Client: The target is the DUF4219 domain-containing protein from Dendrobium nobile.

Target sequence: MASSMNLQVPHLTKENYENWSLQMKALFGSQDIWEIVEKGYVEHQEEAVLSTTQRELLKESRKKDKKTLFFIYQALDEANFEKVASASTSKQAWEILQVAYKGIDKIKNIQIQTLRAEFGALQMKEAENMEDYFTRVLTIVNQLRR

Starting minibinder: SFEEEMEELRREFQELQEEAREQLEELEEYVEENPNGDDEVIEEFIEDIRELFKKQKEVAREYAEVQAAKEAAEQ

In silico complex, binder last:
């Protein structure tokens, strides 16, 4: 218990999600709490019907979940905290952040892919003379105007 | 002369194309080496490359104008 209170948690920024997520997974693994993030746990509304063993497992799951939420919250600025404020479990909080940051990366990759395609369209071909080349380029330019 | 002007535009276009190739390769390398790269750096690369493409298209349009003037004068 005391060791987790002195751990330095990496701060999540727009630039470091991938690296941050790897460091957080390593932290969760070292604290034996990664499974609660990955798989979640099953809540029980009526604990009286559970065996003593089942109640202890549920108690441990809840404890791990709260510990994990504490680590996640410590990594976040106010804007990111607001994104996860609706989450009731660490699994939910983790998934909200994953969607938010992986979606941004996909948009950037699409933009770069589009630039590569446009560059290829404007490139002079090996067998192409200059007159044919500029005629083709002008066709591309006129189509984009429309 | 028309031929001299057209040759200068061809050269300008090729220079812009080479610069765009270099910038695009640098952007692609940056993203590959920095999976959590700075969004502002990436956006600046994208904007610079788009500006180079815009200049290439302007040069191509100017080439067509000079070519049309040359053909009109050759009647």
């Amino acid at each position: 218990m005391a060791s987790s209170m002195n751990l330095q948690v990496p701060h999540l920024t727009k630039e470091n999600y991938e690296n941050w997520s790897l460091q957080m997974k390593a932290l969760f693994g070292s604290q034996d709490i990664w499974e609660i993030v990955e798989k979640g746990y099953v809540e029980h509304q009526e604990e009286a019907v559970l065996s003593t063993t089942q109640r202890e497992l549920l108690k441990e799951s809840r404890k791990k979940d709260k510990k994990t939420l504490f680590f996640i919250y410590q990594a976040l600025d106010e804007a990111n905290f607001e994104k996860v404020a609706s989450a009731s479990t660490s699994k939910q909080a983790w998934e909200i952040l994953q969607v938010a940051y992986k979606g941004i990366d996909k948009i950037k990759n699409i933009q770069i892919q589009t630039l590569r395609a446009e560059f290829g369209a404007l490139q002079m071909k090996e067998a192409e003379n200059m007159e044919d080349y500029f005629t083709r380029v002008l066709t591309i330019v006129n189509q984009l105007r429309r | 002369s028309f031929e001299e002007e057209m040759e200068e535009l061809r050269r300008e276009f090729q220079e812009l194309q080479e610069e765009a190739r270099e910038q695009l390769e640098e952007l692609e390398e940056y993203v590959e080496e920095n999976p959590n790269g700075d969004d502002e750096v990436i956006e600046e690369f994208i904007e610079d490359i788009r500006e180079l493409f815009k200049k290439q298209k302007e040069v191509a349009r100017e080439y067509a104008e000079v070519q049309a003037a040359k053909e009109a004068a050759e009647q």

Consultant: Every structure and binding outcome here is a computed prediction, not a measurement.

Client: Does changing the binder with E25D and A64T hurt or help binding?

Consultant: Neither, by prediction, so the starting design remains the incumbent, our best so far. Asp25 forms a salt bridge with target Arg116, which Glu25 only grazes, while Thr64 rests against target Leu138 just as alanine does.

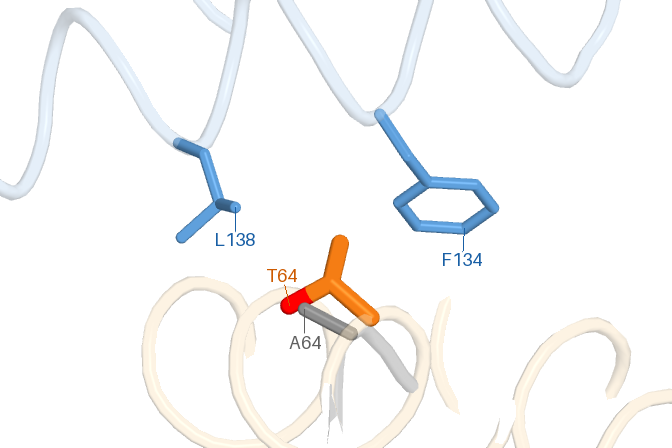
A64T beside target Phe134 and Leu138, with the old side chain gray, the new one orange and target residues blue. Throughout, dashed lines are the polar contacts of just the one model drawn; the description keeps to bonds found in a majority of the models.

Client: Is the I42D, F53W mutant a stronger binder than the incumbent?

Consultant: No, it is predicted to be far weaker, with no reliable placement. In the incumbent, Ile42 meets target Lys108, and Phe53 nestles among target Leu115, Glu118, Phe119 and Leu122. Tryptophan may be too bulky, or aspartate may spoil a nonpolar contact.

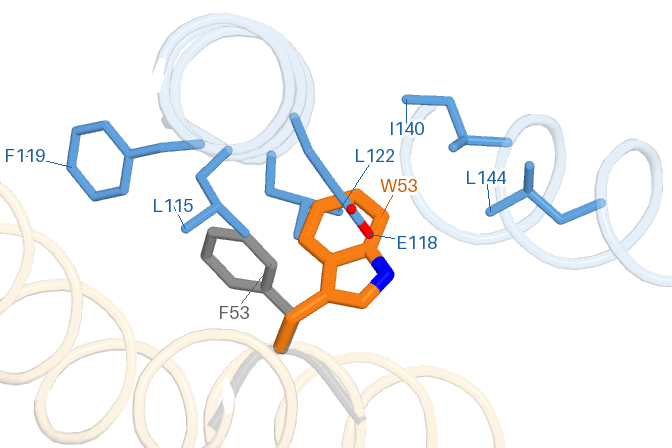
F53W laid onto the earlier pose, among target Leu115, Glu118, Phe119 and Leu122.

Client: Does the L27F, Q56E mutant bind less well?

Consultant: Yes, less well in the prediction, and its position is uncertain. The binder's Leu27 normally lies against target Ile112, while Gln56 hardly reaches target Leu122. Crowding by the ring is plausible, but the changes cannot be separated.

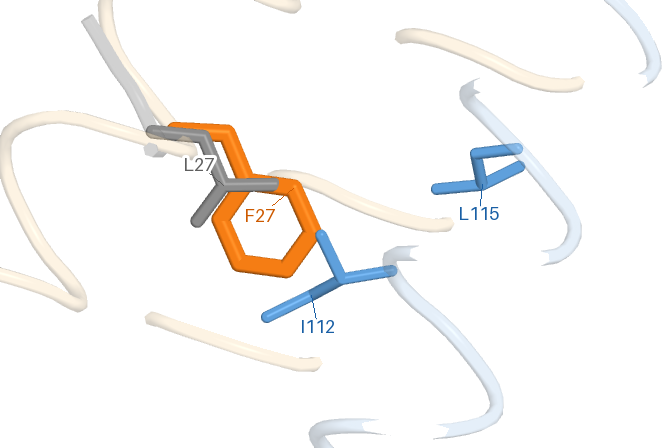
L27F beside target Ile112 and Leu115.

Client: Should N36H with E43Y keep, gain or lose binding?

Consultant: It is expected to keep it. In the binder's loop, His36 hydrogen-bonds to target Glu18's backbone, replacing asparagine's broader packing. Tyr43 gives up the salt bridge to target Lys108, but binder Asp39 forms one, perhaps compensating. A tie leaves the incumbent unchanged.

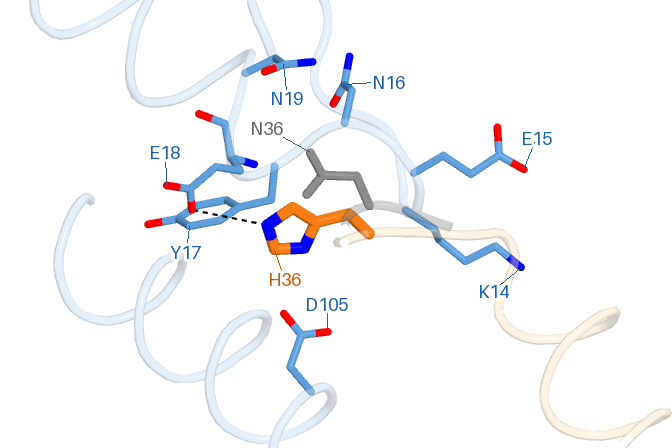
N36H near target Glu15, Asn16 and Glu18.

Client: If built, would the Q17N, Y63W mutant beat the incumbent?

Consultant: Most likely, the predictions say, and it becomes the incumbent. On the binder's first helix, Asn17 trades glutamine's packing and its bond to target Leu122's backbone for a hydrogen bond to target Gln123. On the second, Trp63 keeps target Phe134 and also covers Glu131, plausibly thanks to its larger ring system.

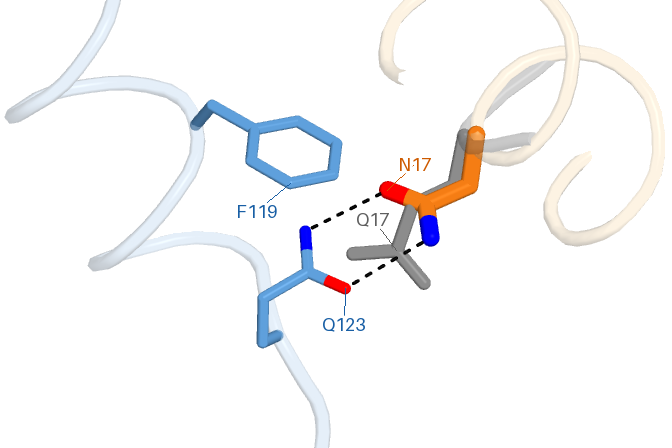
Q17N beside target Phe119 and Gln123.

Client: Do R10M, E25Y and G37L together hurt or help?

Consultant: Neither, as modelled. Met10 retains arginine's contact with target Met130 and adds Phe134, but Tyr25 and Leu37 find no lasting partner, and binder Leu24 slips off target Leu115.

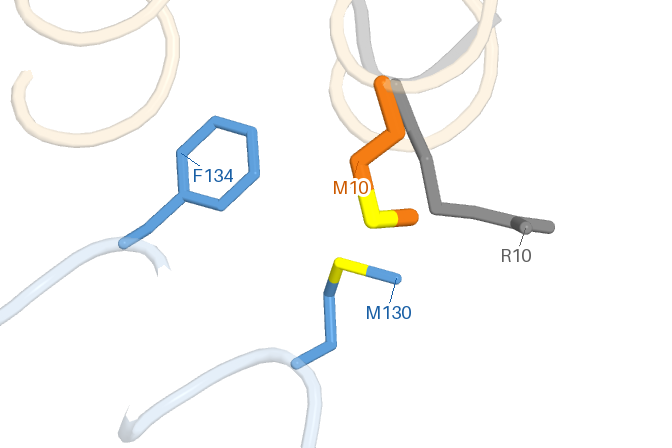
R10M beside target Met130 and Phe134.

Client: Is the Q14L, L27K mutant stronger than the incumbent?

Consultant: No, its predicted binding is much weaker. Binder position 14 is peripheral with either side chain, whereas Lys27 abandons leucine's contact with target Ile112. A charged group probably suits that hydrophobic neighbour poorly, though Q14L may contribute.

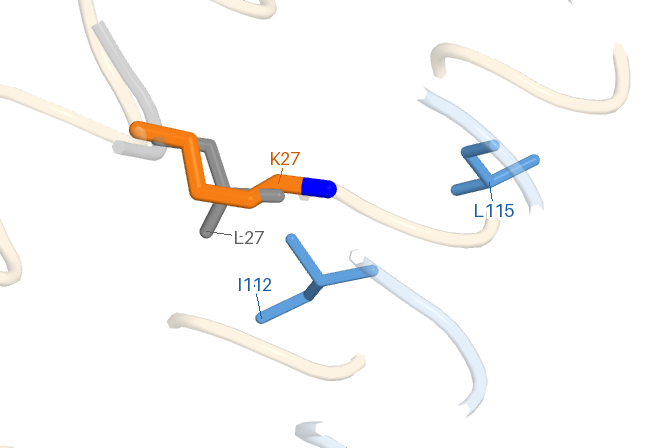
L27K beside target Ile112 and Leu115.

Client: Does F13H with R50L bind less well?

Consultant: No, just as well, by prediction. His13 stays against target Tyr133 and Phe134, losing Val137 but hydrogen-bonding to Tyr133. Leu50 settles onto target Leu115, which arginine only brushes. These exchanges may balance out.

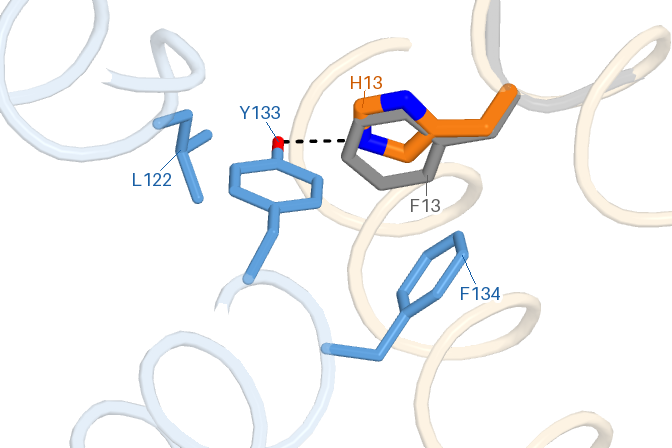
F13H near target Leu122, Tyr133 and Phe134.

Client: Would you expect F13L, E43L and F53H to keep, gain or lose binding?

Consultant: I would expect a loss. Leu13 no longer reaches target Val137, His53 loses target Leu115, and Leu43 cannot pair with target Lys108, although binder Asp39 again steps in. Binder Asn17 also loses its bond to target Gln123, so several losses may add up.

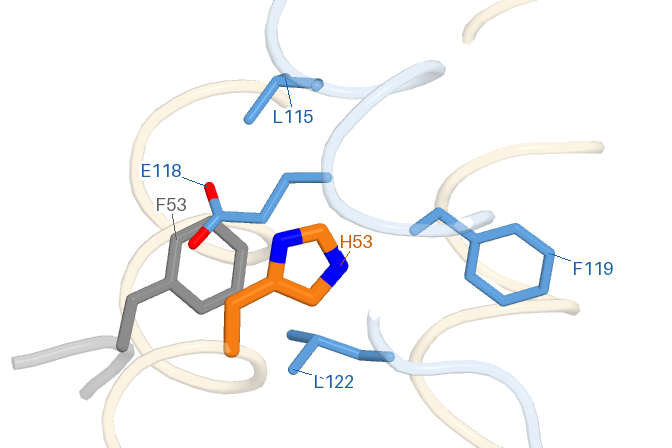
F53H among target Leu115, Glu118, Phe119 and Leu122.

Client: Would a mutant carrying V31L and E43R beat the incumbent?

Consultant: Probably not; it is predicted to fall short. Binder position 31 only skims the target either way. Arg43 forfeits glutamate's salt bridge to target Lys108 and may be repelled by its positive charge. Binder Leu24 also loses target Leu115.

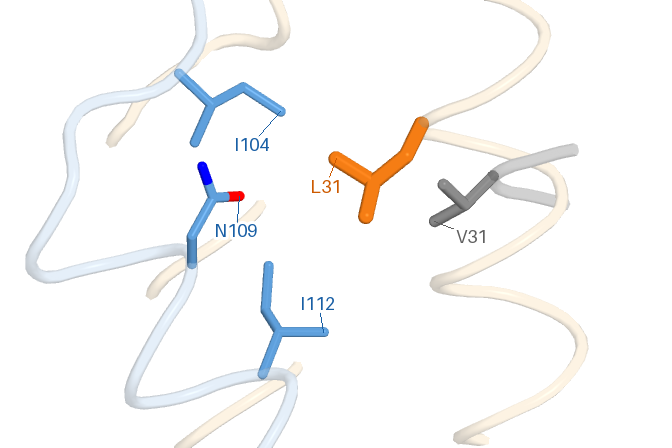
V31L near target Ile104, Asn109 and Ile112.

Client: Does N17H with Q67R hurt or help?

Consultant: Neither, in the prediction. His17 exchanges a hydrogen bond for packing against target Phe119, Leu122 and Gln123, and Arg67 turns a glancing contact with target Glu131 into a salt bridge. Binder Ala20 loses target Phe119, possibly offsetting those gains.

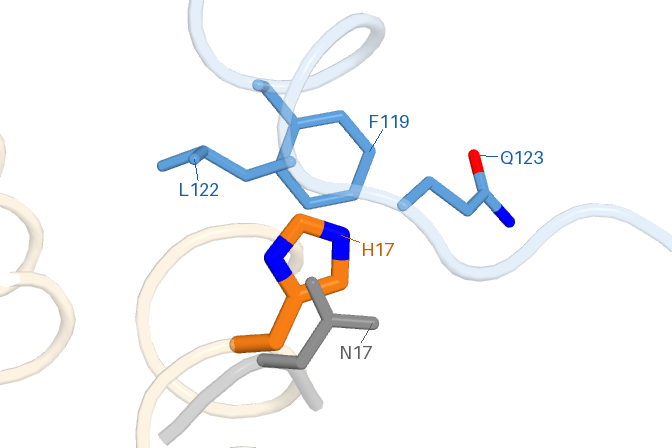
N17H beside target Phe119, Leu122 and Gln123.

Client: Is the E32W, W63M mutant a stronger binder?

Consultant: No, weaker, as computed. Binder position 32 has no stable contact before or after. Met63 holds target Phe134 but drops Glu131, and binder Ala60 loses Phe134, suggesting that tryptophan's broad face matters here.

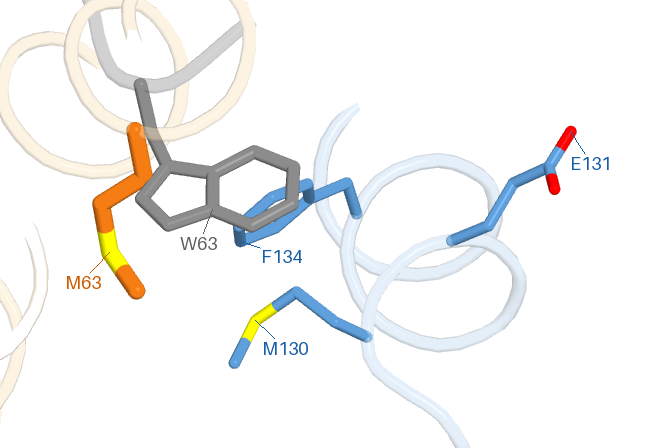
W63M beside target Met130, Glu131 and Phe134.

Client: Does the E43D, A64L mutant bind less well than the incumbent?

Consultant: No, it is predicted to bind better, and both changes carry forward. Asp43 preserves the salt bridge to target Lys108. Where alanine scarcely reaches target Leu138, Leu64 covers Glu131, Phe134 and Leu138, probably filling spare room. The binder also shifts, pairing its Arg50 with target Glu118, so the gain may be shared.

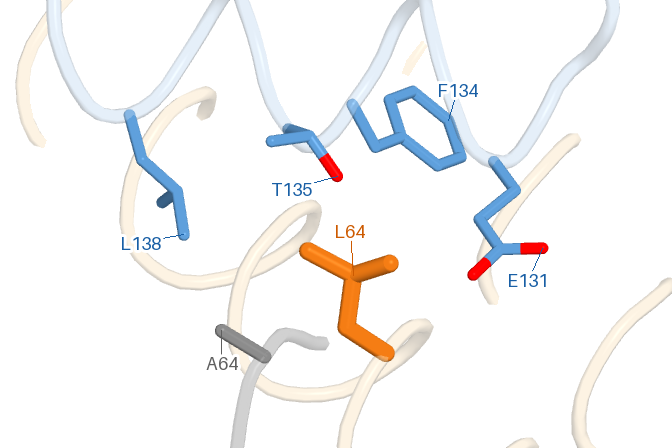
A64L among target Glu131, Phe134, Thr135 and Leu138.

Client: Are L24F, E28A and A60L likely to keep, gain or lose binding?

Consultant: A large loss is expected, and no dependable pose emerges. The incumbent's Leu24 fits against target Leu115, Arg116 and Phe119, its Glu28 pairs with Arg116, and its Ala60 sits on target Phe134 and Val137. Enlarging two packed residues while deleting a salt bridge could disrupt both helices' fit.

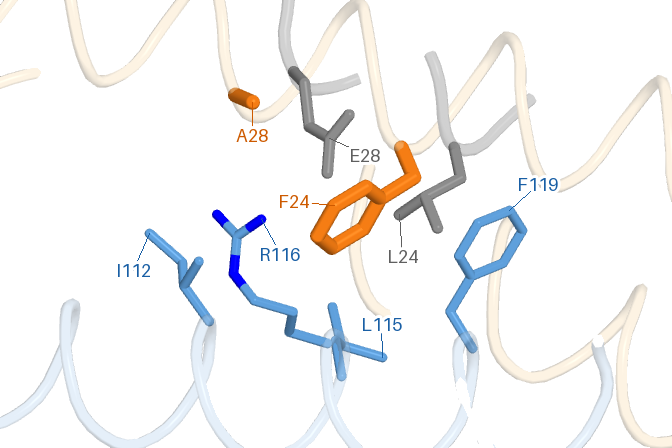
L24F and E28A near target Ile112, Leu115, Arg116 and Phe119.

Client: If built, would E25M, I49S and F53M together beat the incumbent?

Consultant: Probably not; they are predicted to be even. Met25 makes no lasting contact, and Ser49 meets target Leu115 as isoleucine does. Met53 loses Leu115 but keeps target Glu118, Phe119 and Leu122. New contacts from binder Lys57 to target Val141 and Asn142 may compensate.

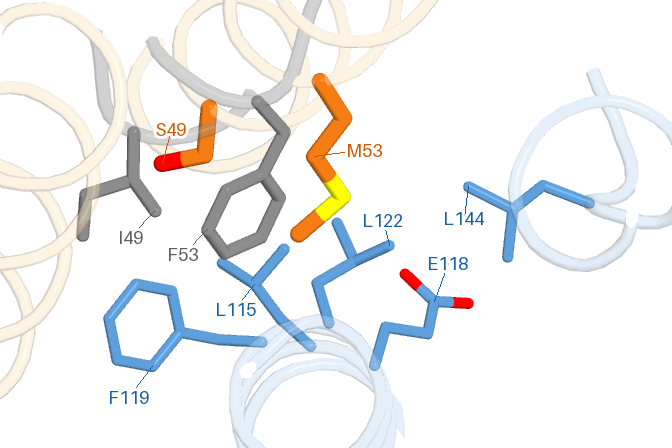
F53M and I49S near target Leu115, Glu118, Phe119 and Leu122.

Client: Does I42Y with L64R hurt or help?

Consultant: It hurts predicted binding badly. Tyr42 gains hydrogen bonds to target Gln111 and the Lys108 backbone, and Arg64 gains one to target Thr135. But leucine's packing on target Glu131 and Phe134 disappears, the binder shifts, and its Asp39 replaces Asp43 in pairing with Lys108. The new bonds apparently cannot repay the disturbed fit.

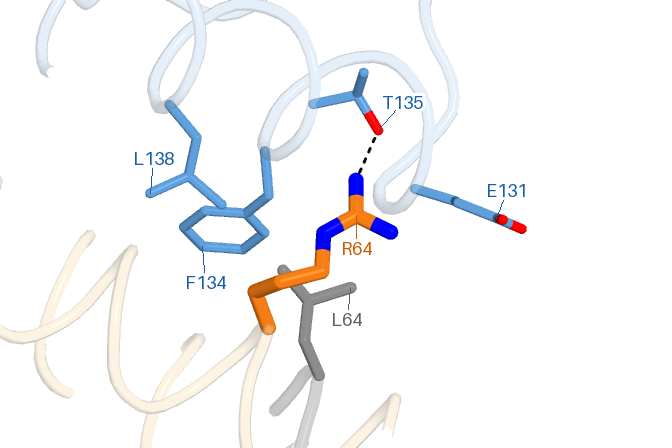
L64R among target Glu131, Phe134, Thr135 and Leu138.

Client: Is the N17Q, F53Y, K57G mutant stronger than the incumbent?

Consultant: Yes, stronger by prediction, and it takes over. Tyr53 keeps phenylalanine's contacts, reaches target Leu144, and hydrogen-bonds to the backbone of target Leu115 and Phe119. Restored Gln17 bonds to target Tyr133 and the Leu122 backbone instead of Gln123. Gly57 largely gives up lysine's contact with target Leu138. Adding hydrogen bonds while preserving the ring's packing may explain the gain, though no change is isolated.

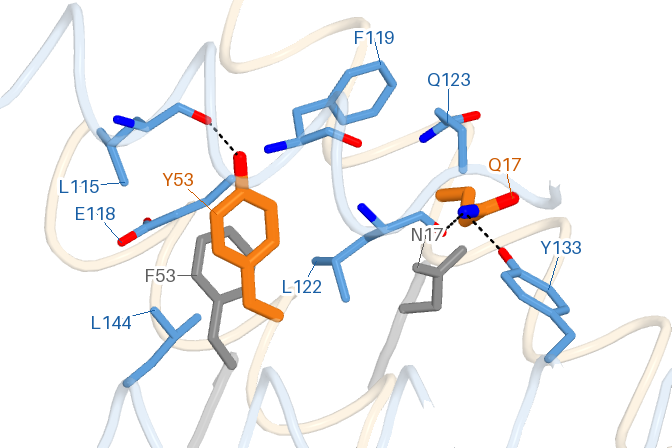
F53Y and N17Q among target Leu115, Phe119, Leu122, Tyr133 and Leu144.

Client: Does Q17F with N34H bind less well?

Consultant: No, just as well in the model. Phe17 replaces glutamine's hydrogen bonds with packing on target Phe119 and Gln123, while binder Ala20 loses Phe119. In the loop, His34 sheds only a faint contact with target Ile104.

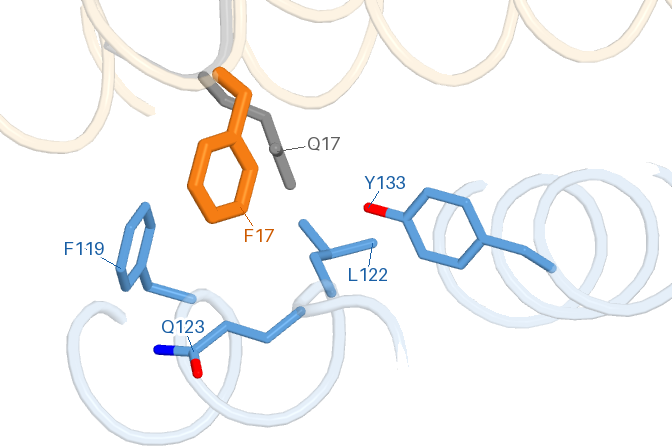
Q17F near target Phe119, Leu122, Gln123 and Tyr133.

Client: Which design is best overall?

Consultant: The incumbent, carrying E43D, F53Y, K57G, Y63W and A64L, with position 17 back to glutamine. Its interface is confidently modelled, and its predicted binding is far better than the starting design's.

Final sequence: SFEEEMEELRREFQELQEEAREQLEELEEYVEENPNGDDEVIDEFIEDIRELYKKQGEVAREWLEVQAAKEAAEQ

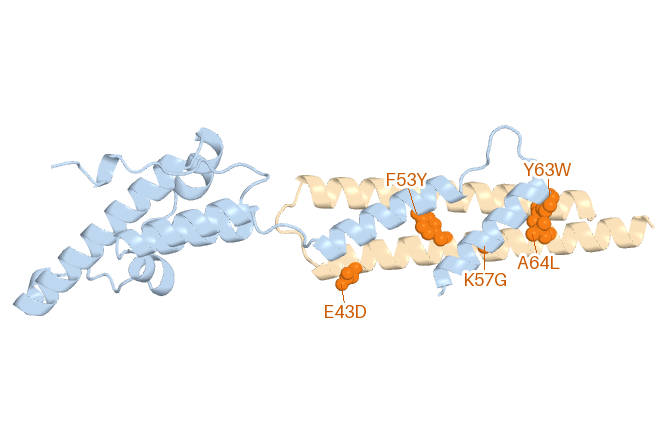
The final complex, with the target pale blue, the binder pale orange and side chains differing from the start as orange spheres.

Client: What does this target want from a binder?

Consultant: The predictions favor two helices covering a largely hydrophobic stretch from target Ile112 to Leu138. Binder Leu24, Leu27 and Ile46 cover target Ile112, Leu115 and Phe119. Beside them, binder position 53 does best with tyrosine, which combines packing with backbone hydrogen bonds, although methionine is tolerated. Around target Phe134, the favored binder has large nonpolar Trp63 and Leu64 alongside Phe13 and small Ala60. Acidic binder residues at 28 and 43 complement target Arg116 and Lys108, while binder position 17 accepts amides or rings.

The predictions disfavor positive charge at binder positions 27, 43 and 64, aspartate or tyrosine at 42, tryptophan or histidine at 53, and extra bulk at 24, 27 and 60. Each warning is an inference from combined changes. They favor preserving the packed core first, since an extra salt bridge or hydrogen bond often brings no predicted gain.